Designing a minibinder against a CheW-like domain

The target is a CheW-like domain-containing protein from a Gemmatimonadales bacterium: MHYPTTPPLRRSTVNVLTDLGWVAGIFHVPGHQSLVDFLAPGNHIVKLTRVRIPNESERIPFIAVRRDSIIAIEPTQGDELVETPGSGGRTTPHRVGCLLSVGILHGTLEVLVNVRVSDFLRQQPGFAVLHDCVVVSYGQSLESNDARKLRVVLVNLGRVTGVAEWDNRRV

The starting binder has 78 residues: SDKYLLIVRLINEGGKTASGDSDLIDASEIDEAAAEVSQELLKANFDPGEHVLVTFMLLNVDTEEVESKSIEVEVEAN

Structure prediction before any mutation:
């Protein structure tokens, strides 16, 4: 019998957005699993090590986080395996704003050519991947010095109150 | 004393995978966690009679050291 070689445990350094703010830590992801798959709805508790909570001076060795308490995740490594390539078919980019409890997450969402953004949201209780993101507190502009710019964000669709689509595509 | 997180990955001959992990545990709980996590994953993801490679990855959360071990099992019928 021949099994594929099992890759080692992967340390995925992340910033995790919660209602308490951004929490830094490390996911321990088995093998070649993507972050989207690691965060699949069946895993109700997500574990982080070497945790830094806002306004705390010491790292915490371990926390267990309810998956549904996570609003968004920023992988901090440029080579992180965020989602499985080539499995979704042809997509088109949509510039969207996700309404969150803590503000608006602006980003580019890849949606299948025959699927509207609203249909995408209806289908998926999990995490979606956004690119070229900006997180803006309510009442502030996208151009504010306080706006947080993020290359890639996984947003928990269960924590999104609504999605706005602006017609300011990058044309 | 040190604390651990047990991470378990399953893969069958066809390349189908499943994974899960324990709660935070003490050294005395490792054997029980390994049995509980692996059996739950086997029942949920694979059919009786399948051959599955089970890899246990034990993370010491205090030192960040990882130990691993693999065994092959055949999924039992209920």
């Amino acid at each position: 019998m021949h099994y594929p070689t099992t890759p080692p445990l992967r340390r995925s350094t992340v910033n995790v957005l919660t209602d308490l703010g951004w929490v830094a830590g490390i996911f321990h992801v088995p093998g070649h699993q993507s972050l989207v798959d690691f965060l699949a709805p069946g895993n109700h508790i997500v574990k982080l090590t070497r945790v830094r909570i806002p306004n705390e001076s010491e790292r915490i060795p371990f926390i267990a986080v309810r998956r549904d308490s996570i609003i968004a995740i920023e992988p901090t490594q440029g080579d992180e395996l965020v989602e499985t390539p080539g499995s979704g078919g042809r997509t088109t980019p949509h510039r969207v704003g996700c309404l969150l409890s803590v503000g608006i997450l602006h980003g580019t969402l890849e949606v299948l050519v025959n699927v509207r953004v609203s249909d995408f949201l209806r289908q998926q209780p999990g995490f979606a991947v956004l690119h070229d993101c900006v997180v803006v507190s309510y009442g502030q502009s996208l151009e504010s010095n306080d706006a947080r710019k993020l290359r890639v964000v996984l947003v928990n669709l269960g924590r999104v109150t609504g999605v706005a689509e602006w017609d300011n595509r990058r044309v | 004393s040190d604390k651990y997180l047990l991470i378990v990955r399953l893969i069958n001959e066809g390349g189908k995978t499943a994974s899960g992990d324990s709660d935070l545990i003490d050294a005395s709980e490792i054997d029980e966690a390994a049995a509980e996590v692996s059996q739950e994953l086997l029942k949920a993801n694979f059919d009786p009679g399948e051959h599955v490679l089970v890899t246990f990855m034990l993370l010491n959360v205090d030192t960040e050291e990882v130990e691993s071990k693999s065994i092959e099992v055949e999924v039992e019928a209920n």

The binder's four strands and their loops cover a largely nonpolar site. It includes the target's proline-rich N-terminal stretch, from Met1 to Leu9, a patch at His28 and Pro30, and another at Pro61 and Phe62. The target's Arg11, Lys47 and Arg50 add positive charge. All structures and binding effects described here are computed, and none is an experimental finding. Each design makes its replacements in the running best, initially the starting binder, and is compared with it.

The first design combines R9M and L59Y. Binder Arg9, on strand 1, rests against target Pro30, and Leu59, on strand 3, against target His28. Predicted affinity is essentially unchanged, and neither replacement is kept. The methionine adds target Thr6 and the tyrosine target Thr49, but binder Leu5 and Val61 lose touch with target Phe62. Gains and losses may cancel.

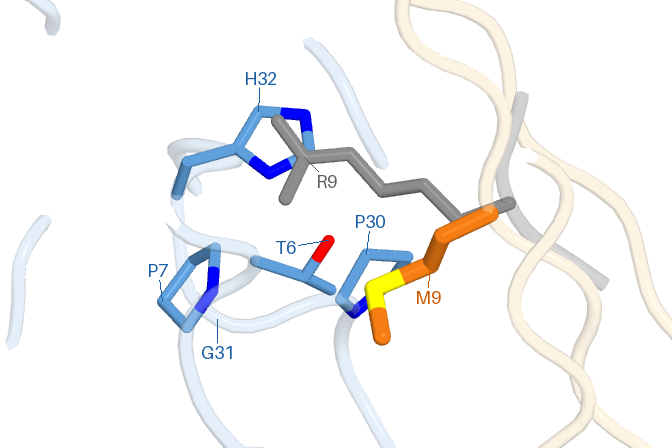
R9M near target Thr6 and Pro30, with the old side chain gray, the new one orange and target residues blue. Throughout, dashed lines are the polar contacts of just the one model drawn; a bond that most other predictions lack is treated as absent in the text.

Next come I11L and S19V. Binder Ile11, on strand 1, touches target Pro4, while Ser19, on strand 2, meets target Pro30 and hydrogen-bonds to Gln33. The design scores level with the running best and is set aside. The leucine finds no steady partner and the valine retains only Pro30, suggesting that the lost contacts contribute little.

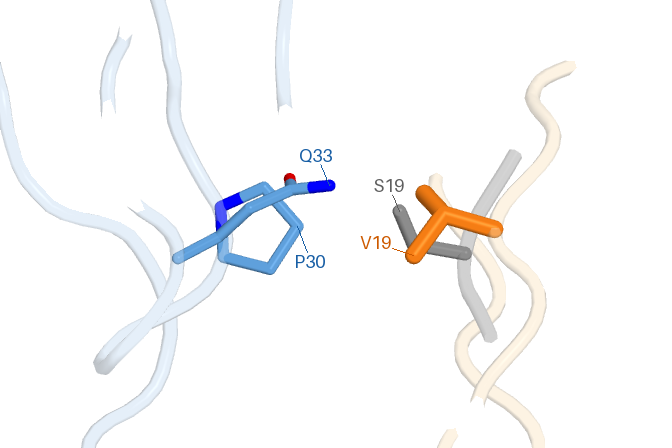
S19V with target Pro30 and Gln33.

M57F changes a strand 3 methionine that lies against target Leu9. The design is predicted to bind more tightly and becomes the running best. The phenylalanine keeps Leu9 and also reaches target Pro8. A flat, rigid ring probably covers this nonpolar surface better than a flexible chain does.

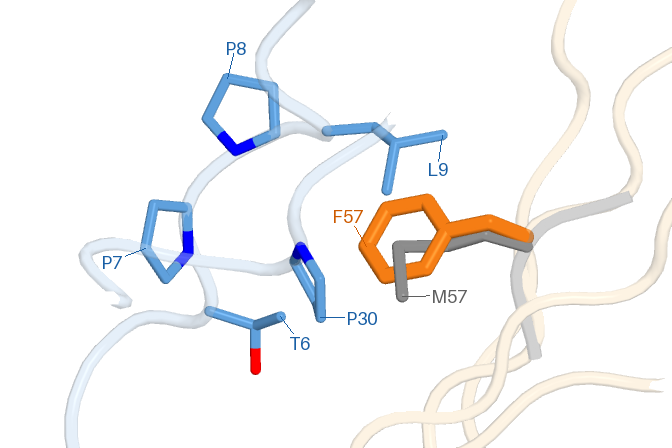
M57F beside target Pro7, Pro8 and Leu9.

I7V and R9H both fall on strand 1, where binder Ile7 touches target Leu9 and Pro30, and Arg9 touches Pro30. Predicted affinity rises, and both are carried forward. The valine preserves the isoleucine's contacts, while the histidine meets target Pro7 as well as Pro30. A compact ring may suit these prolines, although the two replacements cannot be credited separately.

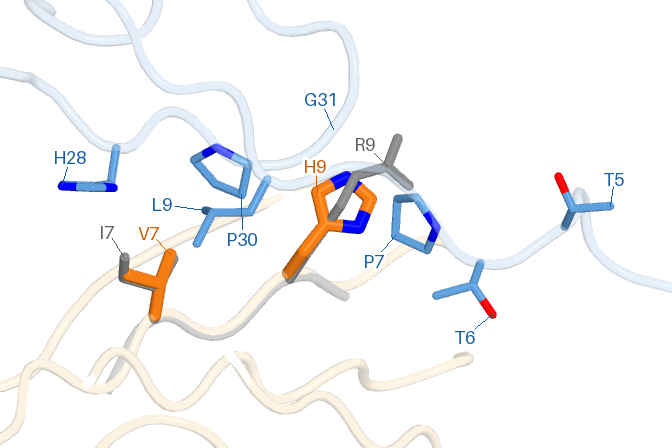
I7V and R9H among target Pro7, Leu9 and Pro30.

The next design carries S19A, E32K and D62Y. Binder Ser19 hydrogen-bonds to target Gln33, Glu32 on the helix has no steady target contact, and Asp62, in a loop, only grazes target Pro61. This combination outperforms the running best in silico and takes its place. The alanine settles against target Pro30, the tyrosine lies on Pro61, and the lysine remains without a partner. Added nonpolar contact is a plausible cause, but this design alone cannot apportion the gain.

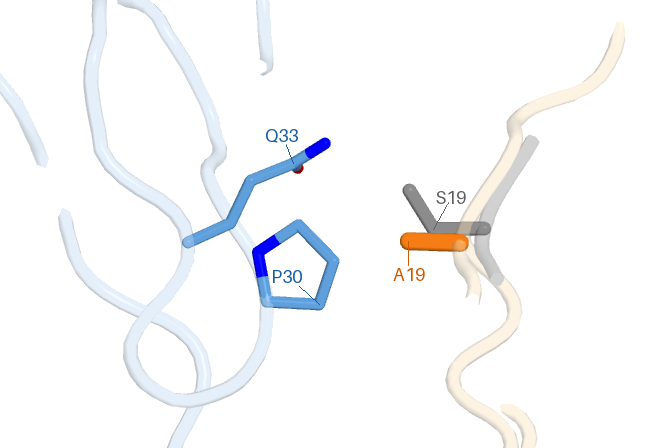
S19A with target Pro30 and Gln33.

E64R reverses the charge of a strand 4 glutamate that forms salt bridges with target Arg11 and Arg50. The design is far less likely to bind, by the model, and is discarded. No reliable bound arrangement emerges. The likely reason is that attraction to the two target arginines gives way to repulsion.

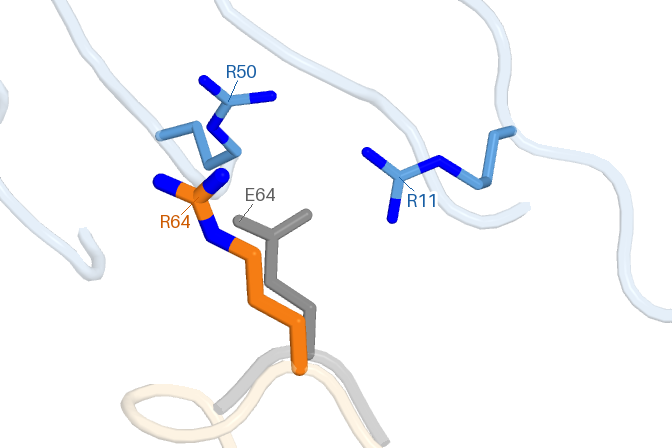
E64R superimposed on the earlier design's pose, with target Arg11 and Arg50.

S22K is paired with E72L. Binder Ser22, in a loop, makes a backbone hydrogen bond to target Lys47, and Glu72, on strand 4, both touches and hydrogen-bonds to target Tyr3. Predicted affinity falls, so the running best stands. The leucine still touches Tyr3, but both hydrogen bonds are gone. Either loss could matter, as could placing a lysine near the target's own Lys47.

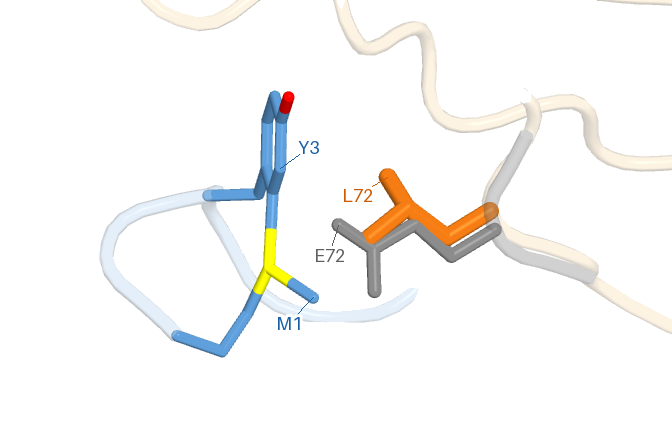
E72L with target Met1 and Tyr3.

Q39E alters a helix residue with no steady target contact. The design scores about the same and is not kept. The glutamate has no partner either, so its charge is probably too remote to matter.

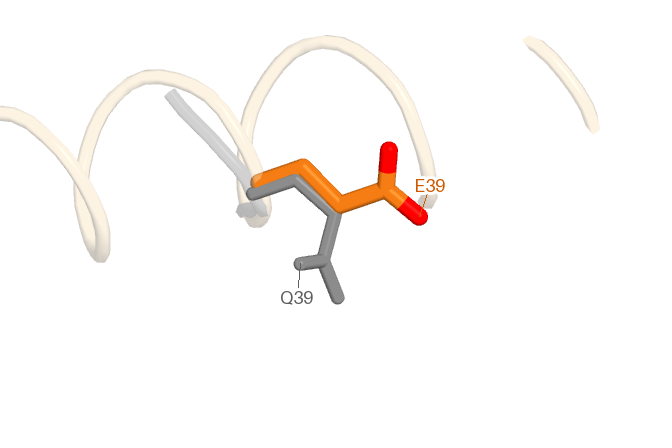
Q39E, with no target residue close enough to be drawn.

F57L is then combined with E64R. Binder Phe57 now covers target Pro7, Pro8 and Leu9, while Glu64 pairs with the target arginines. The design scores far below the running best and is dropped. The model cannot place it with confidence. Since E64R does this by itself, the leucine's effect remains unknown.

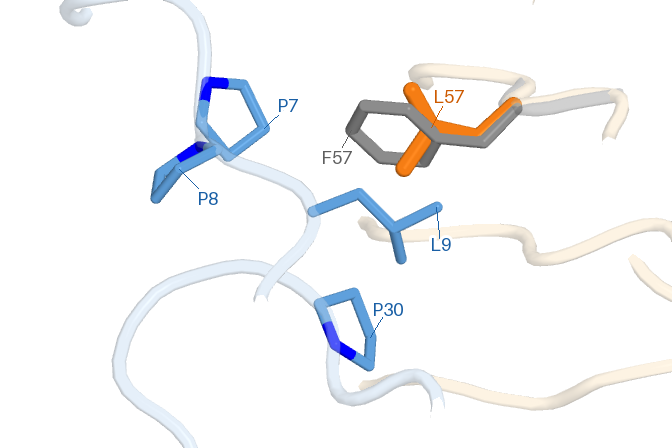
F57L superimposed on the earlier design's pose, with target Pro7, Pro8 and Leu9.

F57S exchanges the same ring, lying on target Pro7, Pro8 and Leu9, for a small polar side chain. This design is predicted to bind more weakly, and the phenylalanine stays. The serine reaches only Leu9, and binder His9 and Thr55 also lose Pro7. The ring thus appears to support its neighbors' contacts as well as making its own.

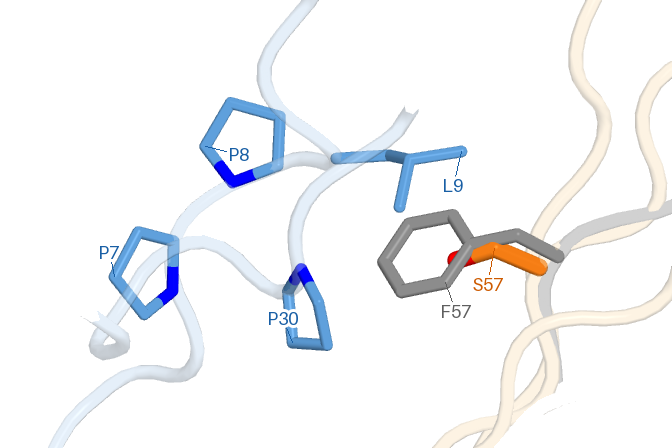
F57S beside target Pro7, Pro8 and Leu9.

Y62N replaces the loop tyrosine that rests on target Pro61. The design underperforms in silico and is set aside. Like the original aspartate, the asparagine scarcely reaches the proline, and binder Thr55 also loses target Pro7. This single replacement suggests that the aromatic ring contributed to the earlier three-residue gain.

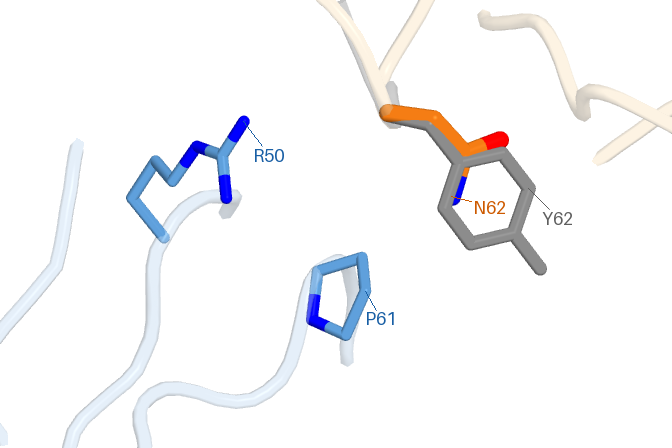
Y62N with target Arg50 and Pro61.

L53R and L59F change two strand 3 leucines, which touch target Tyr3 and His28, respectively. Predicted affinity holds steady, and neither is adopted. The arginine leaves Tyr3 and only brushes target Thr5, while the phenylalanine spans target Arg11, His28 and Thr49. Binder Ser22 loses its hydrogen bond, so the extra packing may merely offset losses.

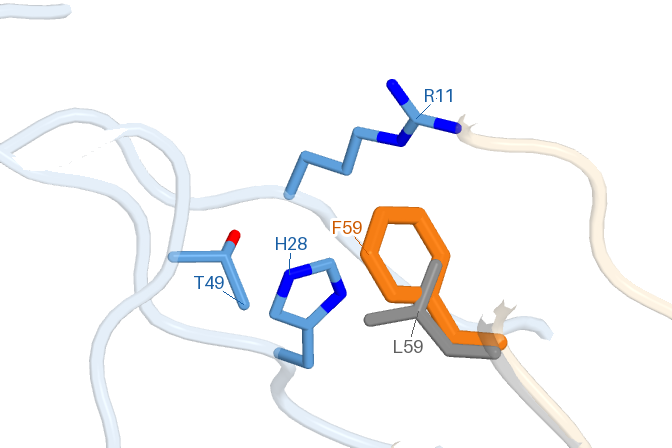
L59F with target Arg11, His28 and Thr49.

L24F and E64Y follow. Binder Leu24, in a loop, contacts target Phe62, and Glu64 pairs with target Arg11 and Arg50. The design is predicted to bind far more weakly and is discarded. The binder shifts on the target, leaving the phenylalanine without a steady partner and the tyrosine against target Ile45 and Arg66. Losing the salt bridges may remove an anchor, though the bulkier residue at 24 could also contribute.

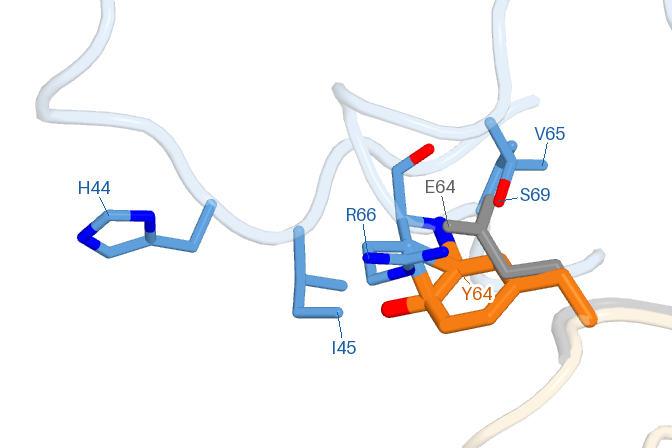
E64Y with the old binder superimposed on the new pose, near target Ile45 and Arg66.

Another design brings together S22A, Q39S and F57Y. Binder Ser22 has its backbone hydrogen bond to target Lys47, Gln39 has no steady partner, and Phe57 covers target Pro7, Pro8 and Leu9. Predicted affinity falls sharply, and none of the three is kept. Positions 22 and 39 now make no steady contact. The tyrosine retains Pro8 and Leu9 and hydrogen-bonds to the backbone of Pro7, but binder His9 and Thr55 lose that proline. The added hydroxyl may disturb this nonpolar cluster, although its effect is not isolated.

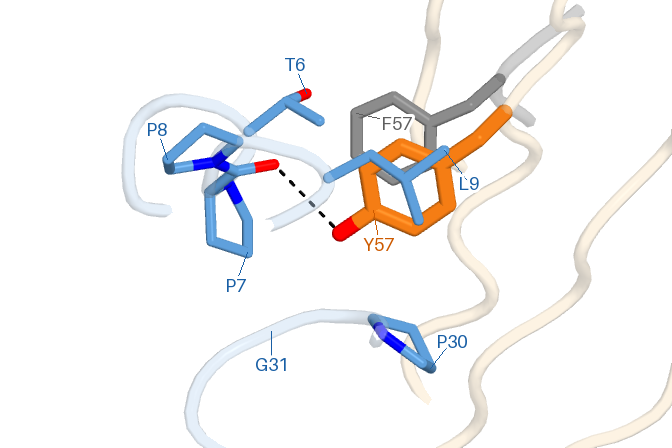
F57Y beside target Pro7, Pro8 and Leu9.

V61Y enlarges a loop valine that sits against target Phe62. By the model, the design is much less likely to bind, so the valine remains. No dependable complex is predicted. A space that suits a small branched side chain may be unable to hold a tyrosine.

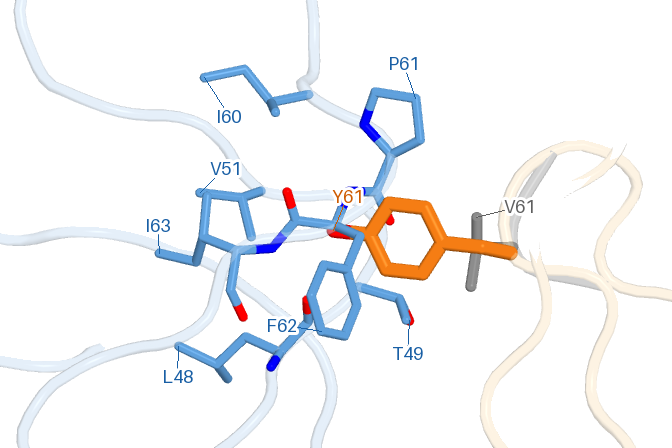
V61Y superimposed on the earlier design's pose, with target Thr49, Pro61 and Phe62.

L53H and V61Q put polar side chains where binder Leu53 touches target Tyr3 and Val61 touches target Phe62. The design underperforms by a wide margin in silico and is dropped. Its placement on the target is again uncertain. Because an arginine at 53 was tolerated in another pairing, suspicion falls on the glutamine, which, like tyrosine, is longer and more polar than valine.

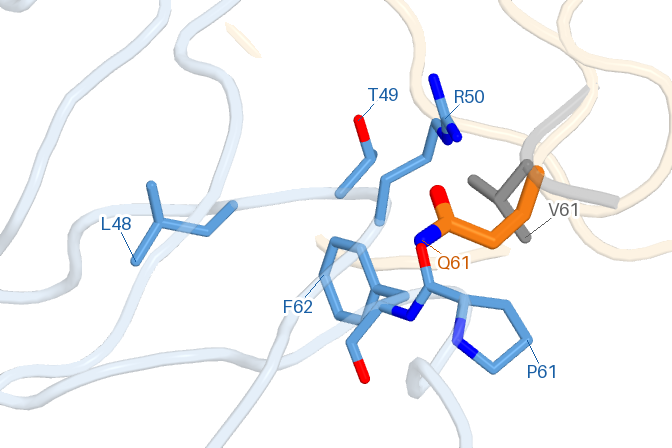
V61Q superimposed on the earlier design's pose, with target Thr49, Pro61 and Phe62.

D23N and E72R remove two negative charges. Binder Asp23, in a loop, forms a salt bridge with target Lys47, and Glu72 hydrogen-bonds to target Tyr3. The design scores on a par with the running best, which is retained. The asparagine only skims Lys47, and both the arginine and binder Leu53 lose Tyr3. These contacts seem dispensable, which points tentatively to S22K as the cause of the earlier decline with E72L.

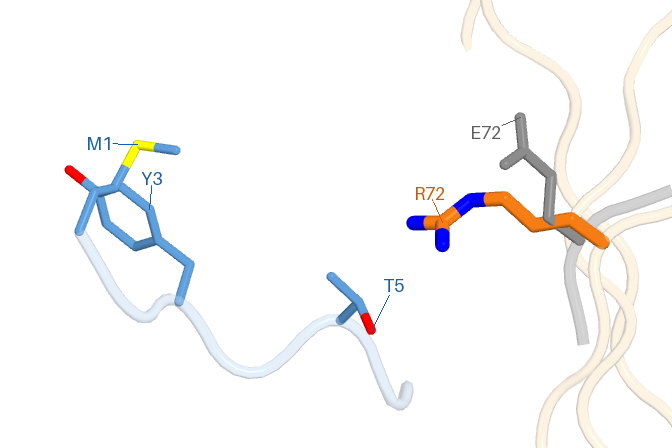
E72R with target Met1, Tyr3 and Thr5.

The best design overall carries I7V, R9H, S19A, E32K, M57F and D62Y. It is predicted to bind far more tightly than the starting binder, with a confidently modelled interface. Its sequence is: SDKYLLVVHLINEGGKTAAGDSDLIDASEIDKAAAEVSQELLKANFDPGEHVLVTFFLLNVYTEEVESKSIEVEVEAN

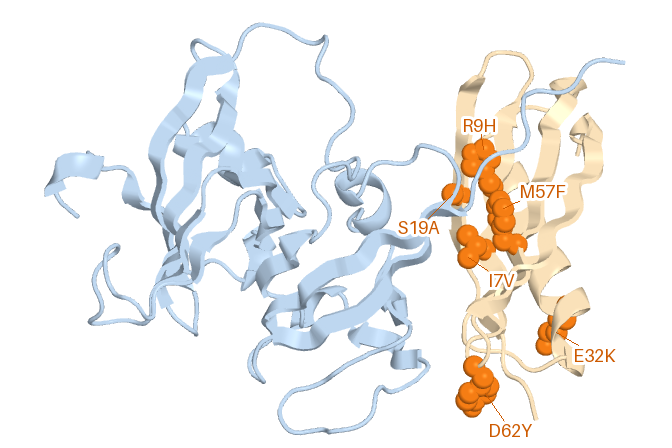
The final complex, with the target pale blue, the binder pale orange and side chains that differ from the start shown as orange spheres.

Against this target, the predictions favor nonpolar packing on prolines together with a well-placed negative charge. Binder position 64 is best kept as glutamate, facing target Arg11 and Arg50. Position 57 favors phenylalanine over target Pro7, Pro8 and Leu9, position 62 a tyrosine ring on target Pro61, and position 61 a small nonpolar valine beside target Phe62. Val7, His9 and Ala19 of the binder suit the surface around target Pro30, though their individual contributions are unresolved.

The predictions argue against a positive charge at 64, a small polar residue at 57 or 62, and added bulk at 61. With less certainty, they discourage tyrosine at 57 or 64 and replacing the binder's Ser22. Binder positions 39 and 59, and the contacts with target Tyr3, appear more forgiving.